The target is a SUI1 domain-containing protein from Cellvibrionales.

Target sequence, possibly one domain of the protein: MSSSRLVYSTDTHFPPPSPVARESLGIKGDTVIKISWQSKGRKAKGVTLLSGFHLSRTELRNLAKHLKRGCCTGGTIKNDQIEIQGDQRDKLIQLLTNMGFQTQKVGG

Starting minibinder sequence: SKEEIIKRIKEKSDAYDEYSLRFELFMGLVKKFIAKNGAEKLSEEVIELIRQYYLYIKQLMQQIYNLVIELKNQ

All structures and outcomes here are computed predictions, and none has been confirmed by experiment.

What does the swap R22P do in the binder's first helix? It brings a large predicted loss. The arginine lies against target N98 and M99 and hydrogen-bonds to the N98 backbone, whereas the proline variant cannot be placed reliably on the target. Proline lacks a backbone NH and probably disrupts the helix. The starting design remains the baseline, the design that each round builds on and is compared with.

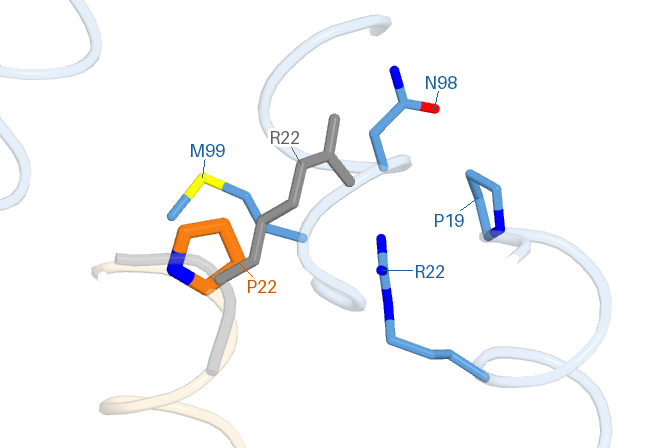
Binder swap R22P, with the old side chain gray, the new one orange, and target P19, R22, N98 and M99 blue. Throughout, dashed lines are the polar contacts of just the one model drawn; a bond that most other predictions lack is treated as absent in the text.

How does the first helix take D17E/L21I/R22K/L29K? The set is predicted to be harmless but no help, and is not kept. Binder E17 preserves the salt bridge to target R69, and binder K22 still bonds to target N98, though near the like charge of target R22. Binder I21 loses target N62 and L63, and binder K29 only grazes target I27. A new hydrogen bond from binder E18 to target N98 may offset the thinner packing.

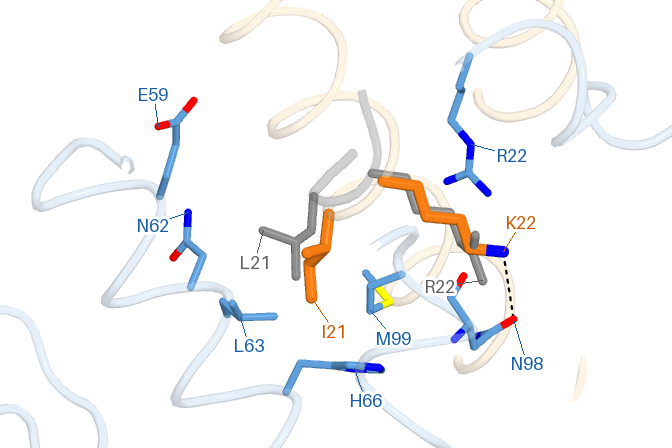
Binder swaps L21I/R22K among target R22, N62, L63, H66, N98 and M99.

What follows from E18D/L25P/Q52M/L55M, spread over both helices? The computed effect is strongly unfavorable, with no dependable model of the complex. In the baseline, binder L25 nestles against target L55, E59 and F101, while the other swapped residues touch target H66, P17 and F14. A helix-breaking proline is the likeliest cause, though this round does not isolate it.

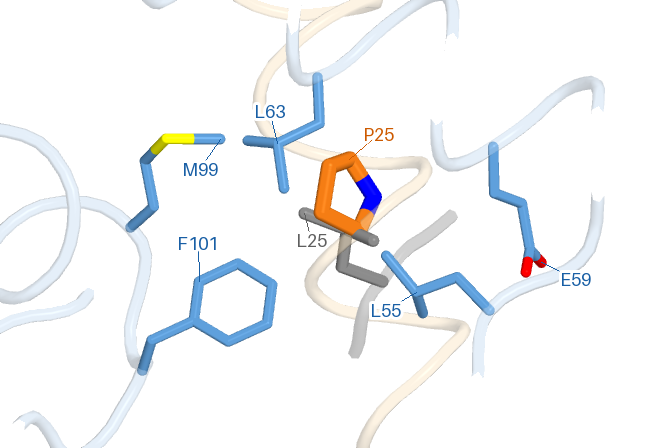
Binder swap L25P with target L55, E59, L63, M99 and F101.

Does R22Q make a difference? Essentially none is predicted, and the baseline stays. Glutamine keeps the hydrogen bond to the target N98 backbone and the contact with target M99, and adds a backbone hydrogen bond with target R22. This suggests that the position does not need a positive charge.

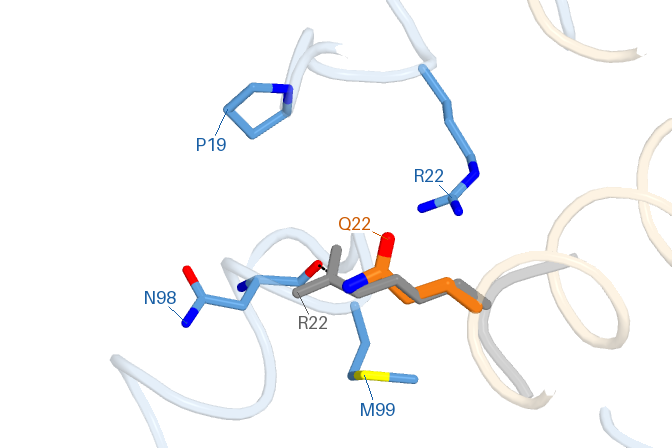
Binder swap R22Q beside target P19, R22, N98 and M99.

How does L21P/L25F/Y53F fare? It is predicted to be very harmful, and no trustworthy arrangement on the target emerges. Binder L21 normally fits among target N62, L63, H66 and M99, with binder L25 a turn away and binder Y53 on target P17. Proline plausibly spoils both the packing and the first helix, but the phenylalanines may contribute.

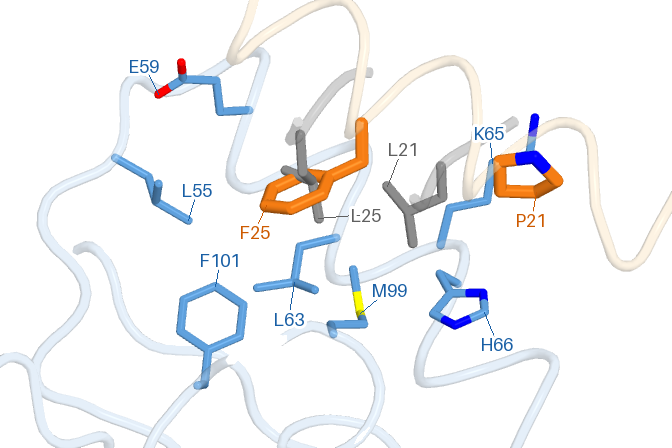
Binder swaps L21P/L25F facing target L55, E59, L63, H66, M99 and F101.

And R22V? It is computed to be unfavorable. The complex is too uncertain to show what replaces arginine's contacts with target N98 and M99. Valine is short and branches next to the backbone, which suits helices poorly. Taken with the proline, lysine and glutamine variants, this suggests a preference for a long, polar, helix-friendly side chain.

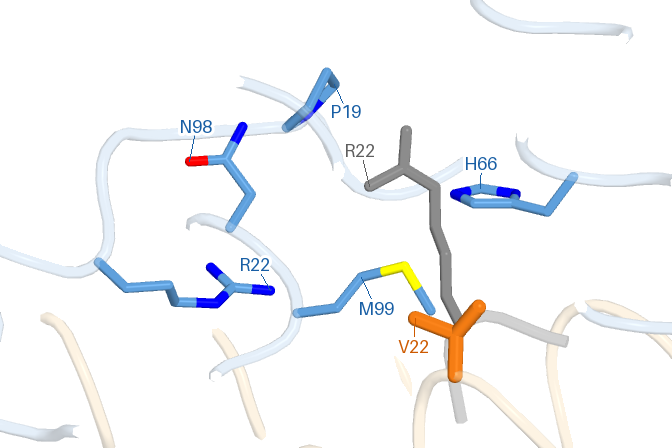
Binder swap R22V near target P19, R22, H66, N98 and M99.

What does Q59W do in the second helix? The prediction hardly moves, so the swap is left behind. Glutamine touches target H13 and F14 and hydrogen-bonds to the F14 backbone. Tryptophan spreads over target T12, H13 and F14 and bonds to the target D11 backbone instead, while binder Y56 also reaches target F14. The two arrangements appear to be an even trade.

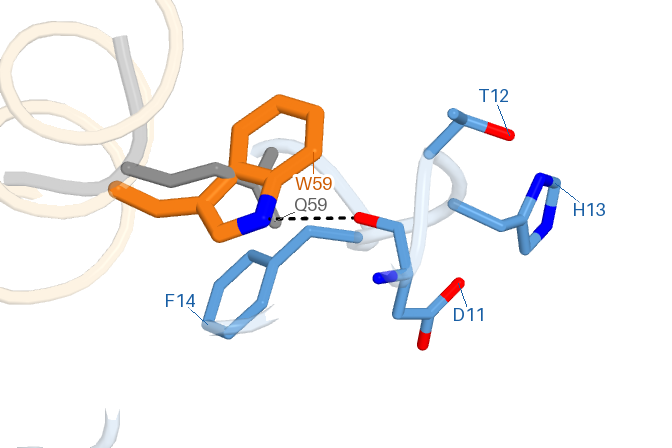
Binder swap Q59W along target D11, T12, H13 and F14.

What comes of L21V/L25F/F26D in the first helix? The result is a predicted loss, and the binder shifts on the target. Binder V21 gives up target N62 and H66 while reaching F101, and binder F25 exchanges target E59 for T31. Binder D26 forms a salt bridge with target R22, where phenylalanine leaned on target L25. The reshaped nonpolar face probably fits less well, though no single swap can be blamed.

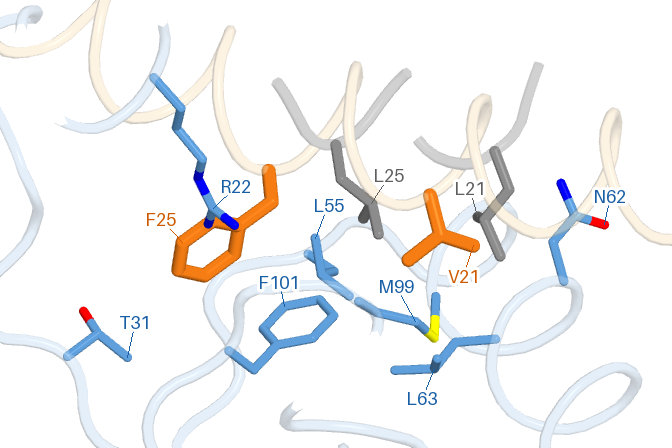
Binder swaps L21V/L25F with target T31, L55, N62, L63, M99 and F101.

How does the design respond to R22Q/F26L/L49N/N66D? The combination is computed to be favorable and becomes the baseline. In the second helix, leucine's contact with target A21 gives way to hydrogen bonds from binder N49 to the backbone of target S18 and V20, a natural pairing of an amide with an exposed loop. The binder shifts, bringing its L29, V30 and F33 against target L25. Binder L26 only brushes target V20 and L25, binder Q22 rests on target M99, and binder D66 has no lasting contact. R22Q was neutral alone, but the credit cannot be divided further.

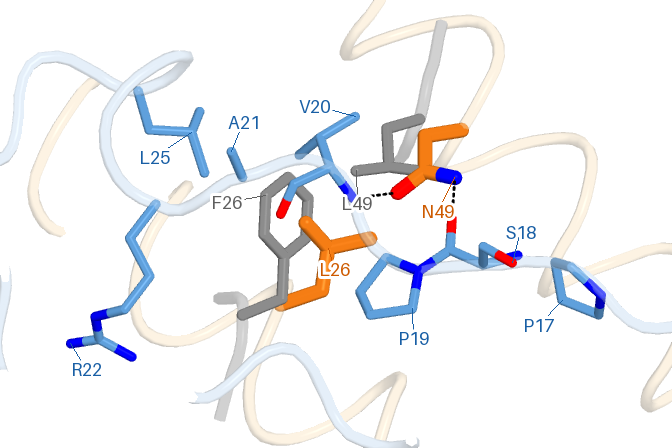
Binder swaps F26L/L49N beside target S18, P19, V20, A21 and L25.

What happens with E24M/Y53H/V68T? There is a predicted gain, and all three swaps join the baseline. In the first helix, binder M24 lies against target E59, replacing a glutamate that hydrogen-bonded to target N62. Removing a negative charge near that acidic target residue may help. In the second helix, binder H53 keeps target P17 but loses S18 and P19, and binder T68 makes no stable contact. Binder Q22 also regains its bond to the target N98 backbone, and binder L25 reaches target M99. Which swap matters most is unresolved.

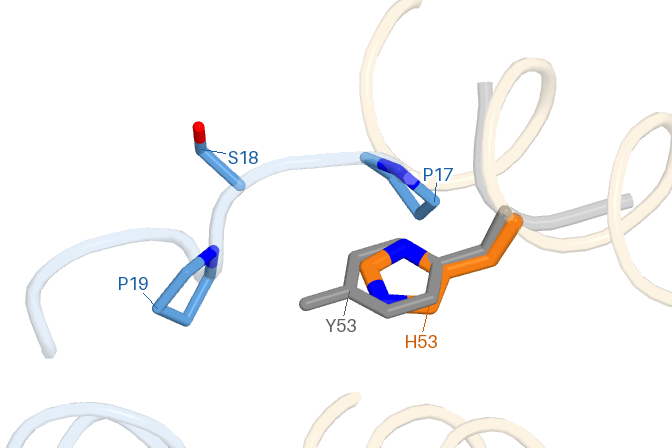
Binder swap Y53H next to target P17, S18 and P19.

Where does L21R/L29D/H53L lead? To a large predicted loss, with no convincing placement of the binder. In the baseline, binder L21 covers a patch including target L63 and M99, binder L29 meets target R22, L25 and I27, and binder H53 touches target P17. Putting charges against largely nonpolar surfaces is probably costly, although the swaps are not separated here.

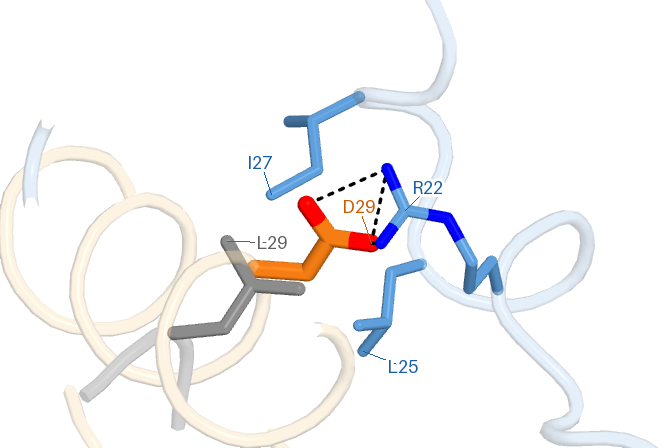
Binder swap L29D with target R22, L25 and I27.

What about L21I/M24Q/L55N/Y56F? The set is computed to be highly unfavorable. Binder I21 retains only target H66, and binder Q24 trades packing against target E59 for a hydrogen bond to target N62. Binder N55 and F56 keep their partners, from target F14 to P17, but binder Q22 loses its bond to target N98 and binder L25 leaves target M99. Looser packing along the first helix may be responsible, yet L21I was tolerated in an earlier combination and cannot be singled out.

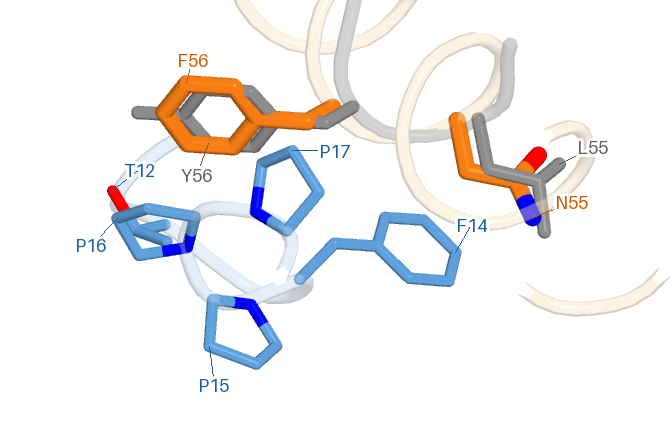
Binder swaps L55N/Y56F along target T12, F14, P15, P16 and P17.

Does M61A matter in the second helix? It is predicted to be harmless, without any gain, so methionine stays. Neither side chain has a persistent contact with the target, which fits the lack of an effect.

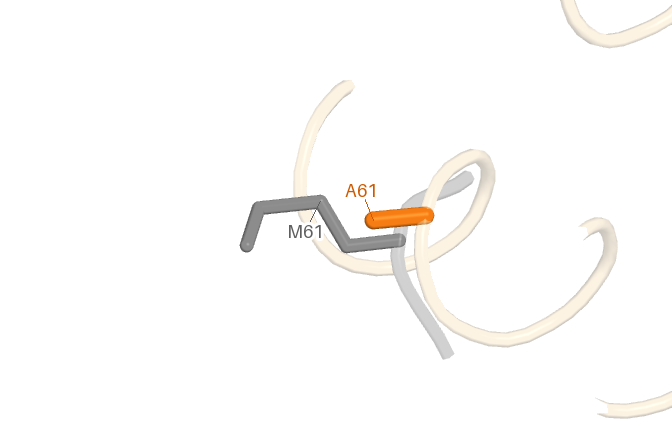
Binder swap M61A, with no target residue near enough to draw.

Does Y65K, a turn further along, matter? It is predicted to be helpful and enters the baseline. Neither tyrosine nor lysine steadily touches the target, so the contacts do not explain the gain. Lysine generally suits an exposed helix surface, but that is only a possible reason.

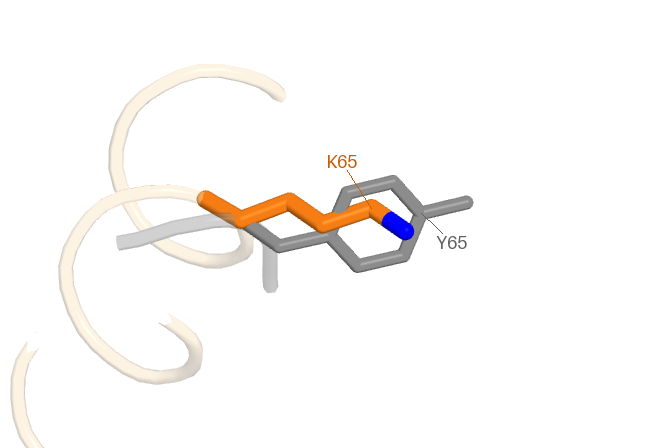
Binder swap Y65K, with no target residue near enough to draw.

What is the effect of N49D? A large loss is predicted. Asparagine hydrogen-bonds to the target S18 backbone and touches target V20, whereas aspartate holds no regular contact, and binder Y19 loses target P16 as well. Aspartate has nearly the same shape but cannot donate a hydrogen bond. Since the starting leucine could not either, the negative charge near the loop's backbone carbonyls may add to the cost.

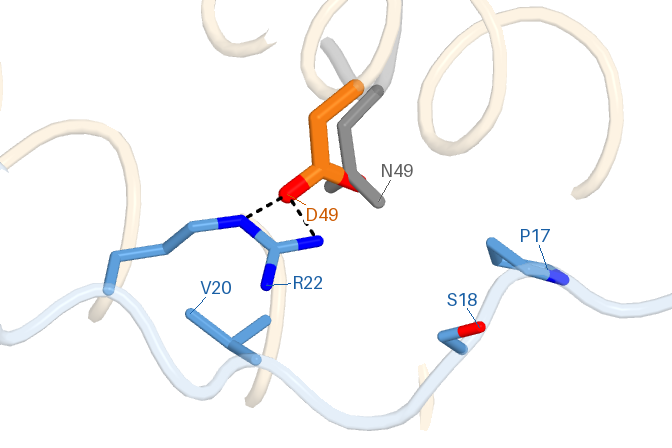
Binder swap N49D near target P17, S18, V20 and R22.

How does D14H/E18K/K32A play out along the first helix? It is computed to be very unfavorable. All three positions disengage. Gone are the salt bridge from binder D14 to target R69, binder E18's contact with target H66 and bond to target N98, and binder K32's contact with target I27 and bond to the target H54 backbone. These polar links seem to matter as a group, though their separate shares are unknown.

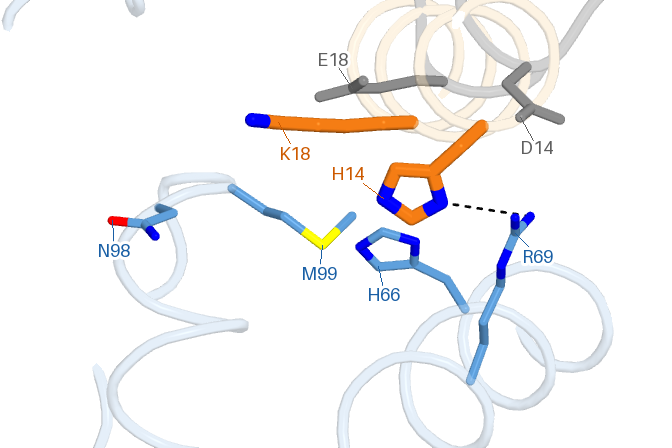
Binder swaps D14H/E18K opposite target H66, R69, N98 and M99.

What does E18A/L21K/Q22F bring? It is predicted to be severely harmful, and the binder finds no well-defined position. The swaps remove the side chains that hydrogen-bond to target N98 and put a charge where leucine met target L63 and M99. Either could explain the result, and the lysine echoes the earlier round containing L21R.

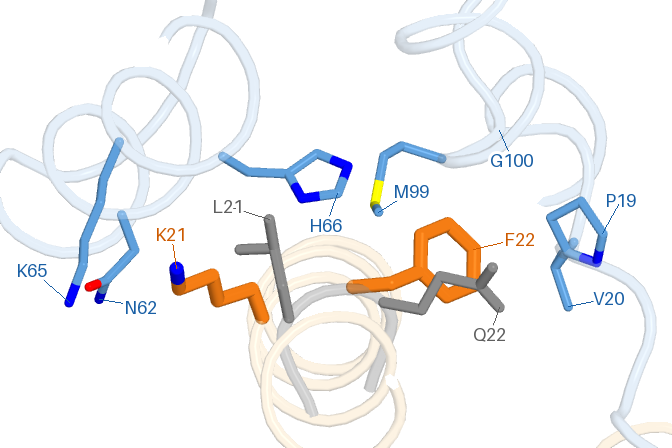
Binder swaps L21K/Q22F, laid onto the baseline's pose, with target P19, V20, N62, H66 and M99.

How does the first helix respond to L29P? With a large predicted loss. Leucine spans target R22, L25 and I27, while proline reaches only I27. Although binder L25 gains a backbone hydrogen bond with target R22, binder E18 and K32 lose their bonds to target N98 and H54, and binder L26 leaves target V20. Such widespread changes suggest a distorted helix as well as lost packing.

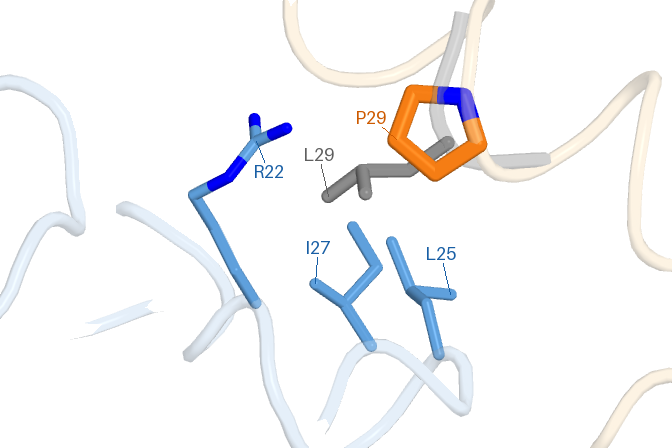
Binder swap L29P with target R22, L25 and I27.

The best design overall carries R22Q/E24M/F26L/L49N/Y53H/Y65K/N66D/V68T. It shows a large predicted gain over the start, and its interface is modelled with confidence.

Final sequence: SKEEIIKRIKEKSDAYDEYSLQFMLLMGLVKKFIAKNGAEKLSEEVIENIRQHYLYIKQLMQQIKDLTIELKNQ

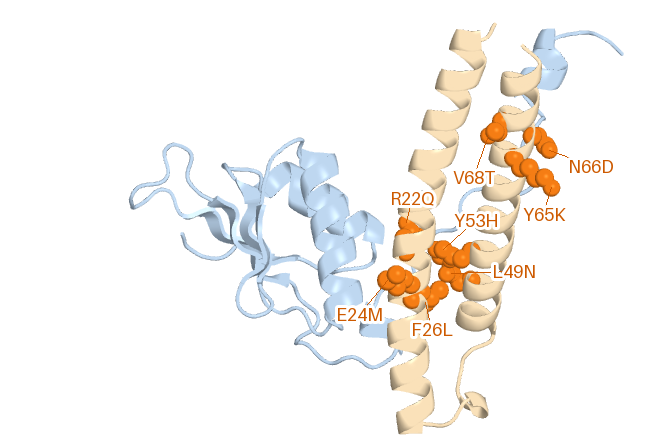
The whole final complex, with the target pale blue, the binder pale orange and side chains that differ from the start as orange spheres.

Against this target, the predictions favor an unbroken first helix with a nonpolar stripe. Binder L21 and L25 cover the patch formed by target L55, L63, M99 and F101, binder L29 and F33 meet the region of target L25 and I27, and uncharged binder M24 lies beside target E59. Polar side chains flank the stripe: acids at binder positions 14 and 17 for target R69, binder E18 and a long polar residue at 22 for target N98, and binder K32 for the target H54 backbone.

On the second helix, the predictions favor a neutral amide at position 49 for the target S18 backbone. The rings of binder H53 and Y56, joined by Y19 from the first helix, lie on the target's P15 to P17 stretch, while binder L55 and Q59 meet target F14, with tryptophan also tolerated at 59. Lysine is favored over tyrosine at binder position 65 despite having no steady contact. The predictions argue against proline in the first helix, valine at 22 and aspartate at 49. On the less direct evidence of combined swaps, they also discourage placing a positive charge at 21 or stripping away the flanking polar contacts.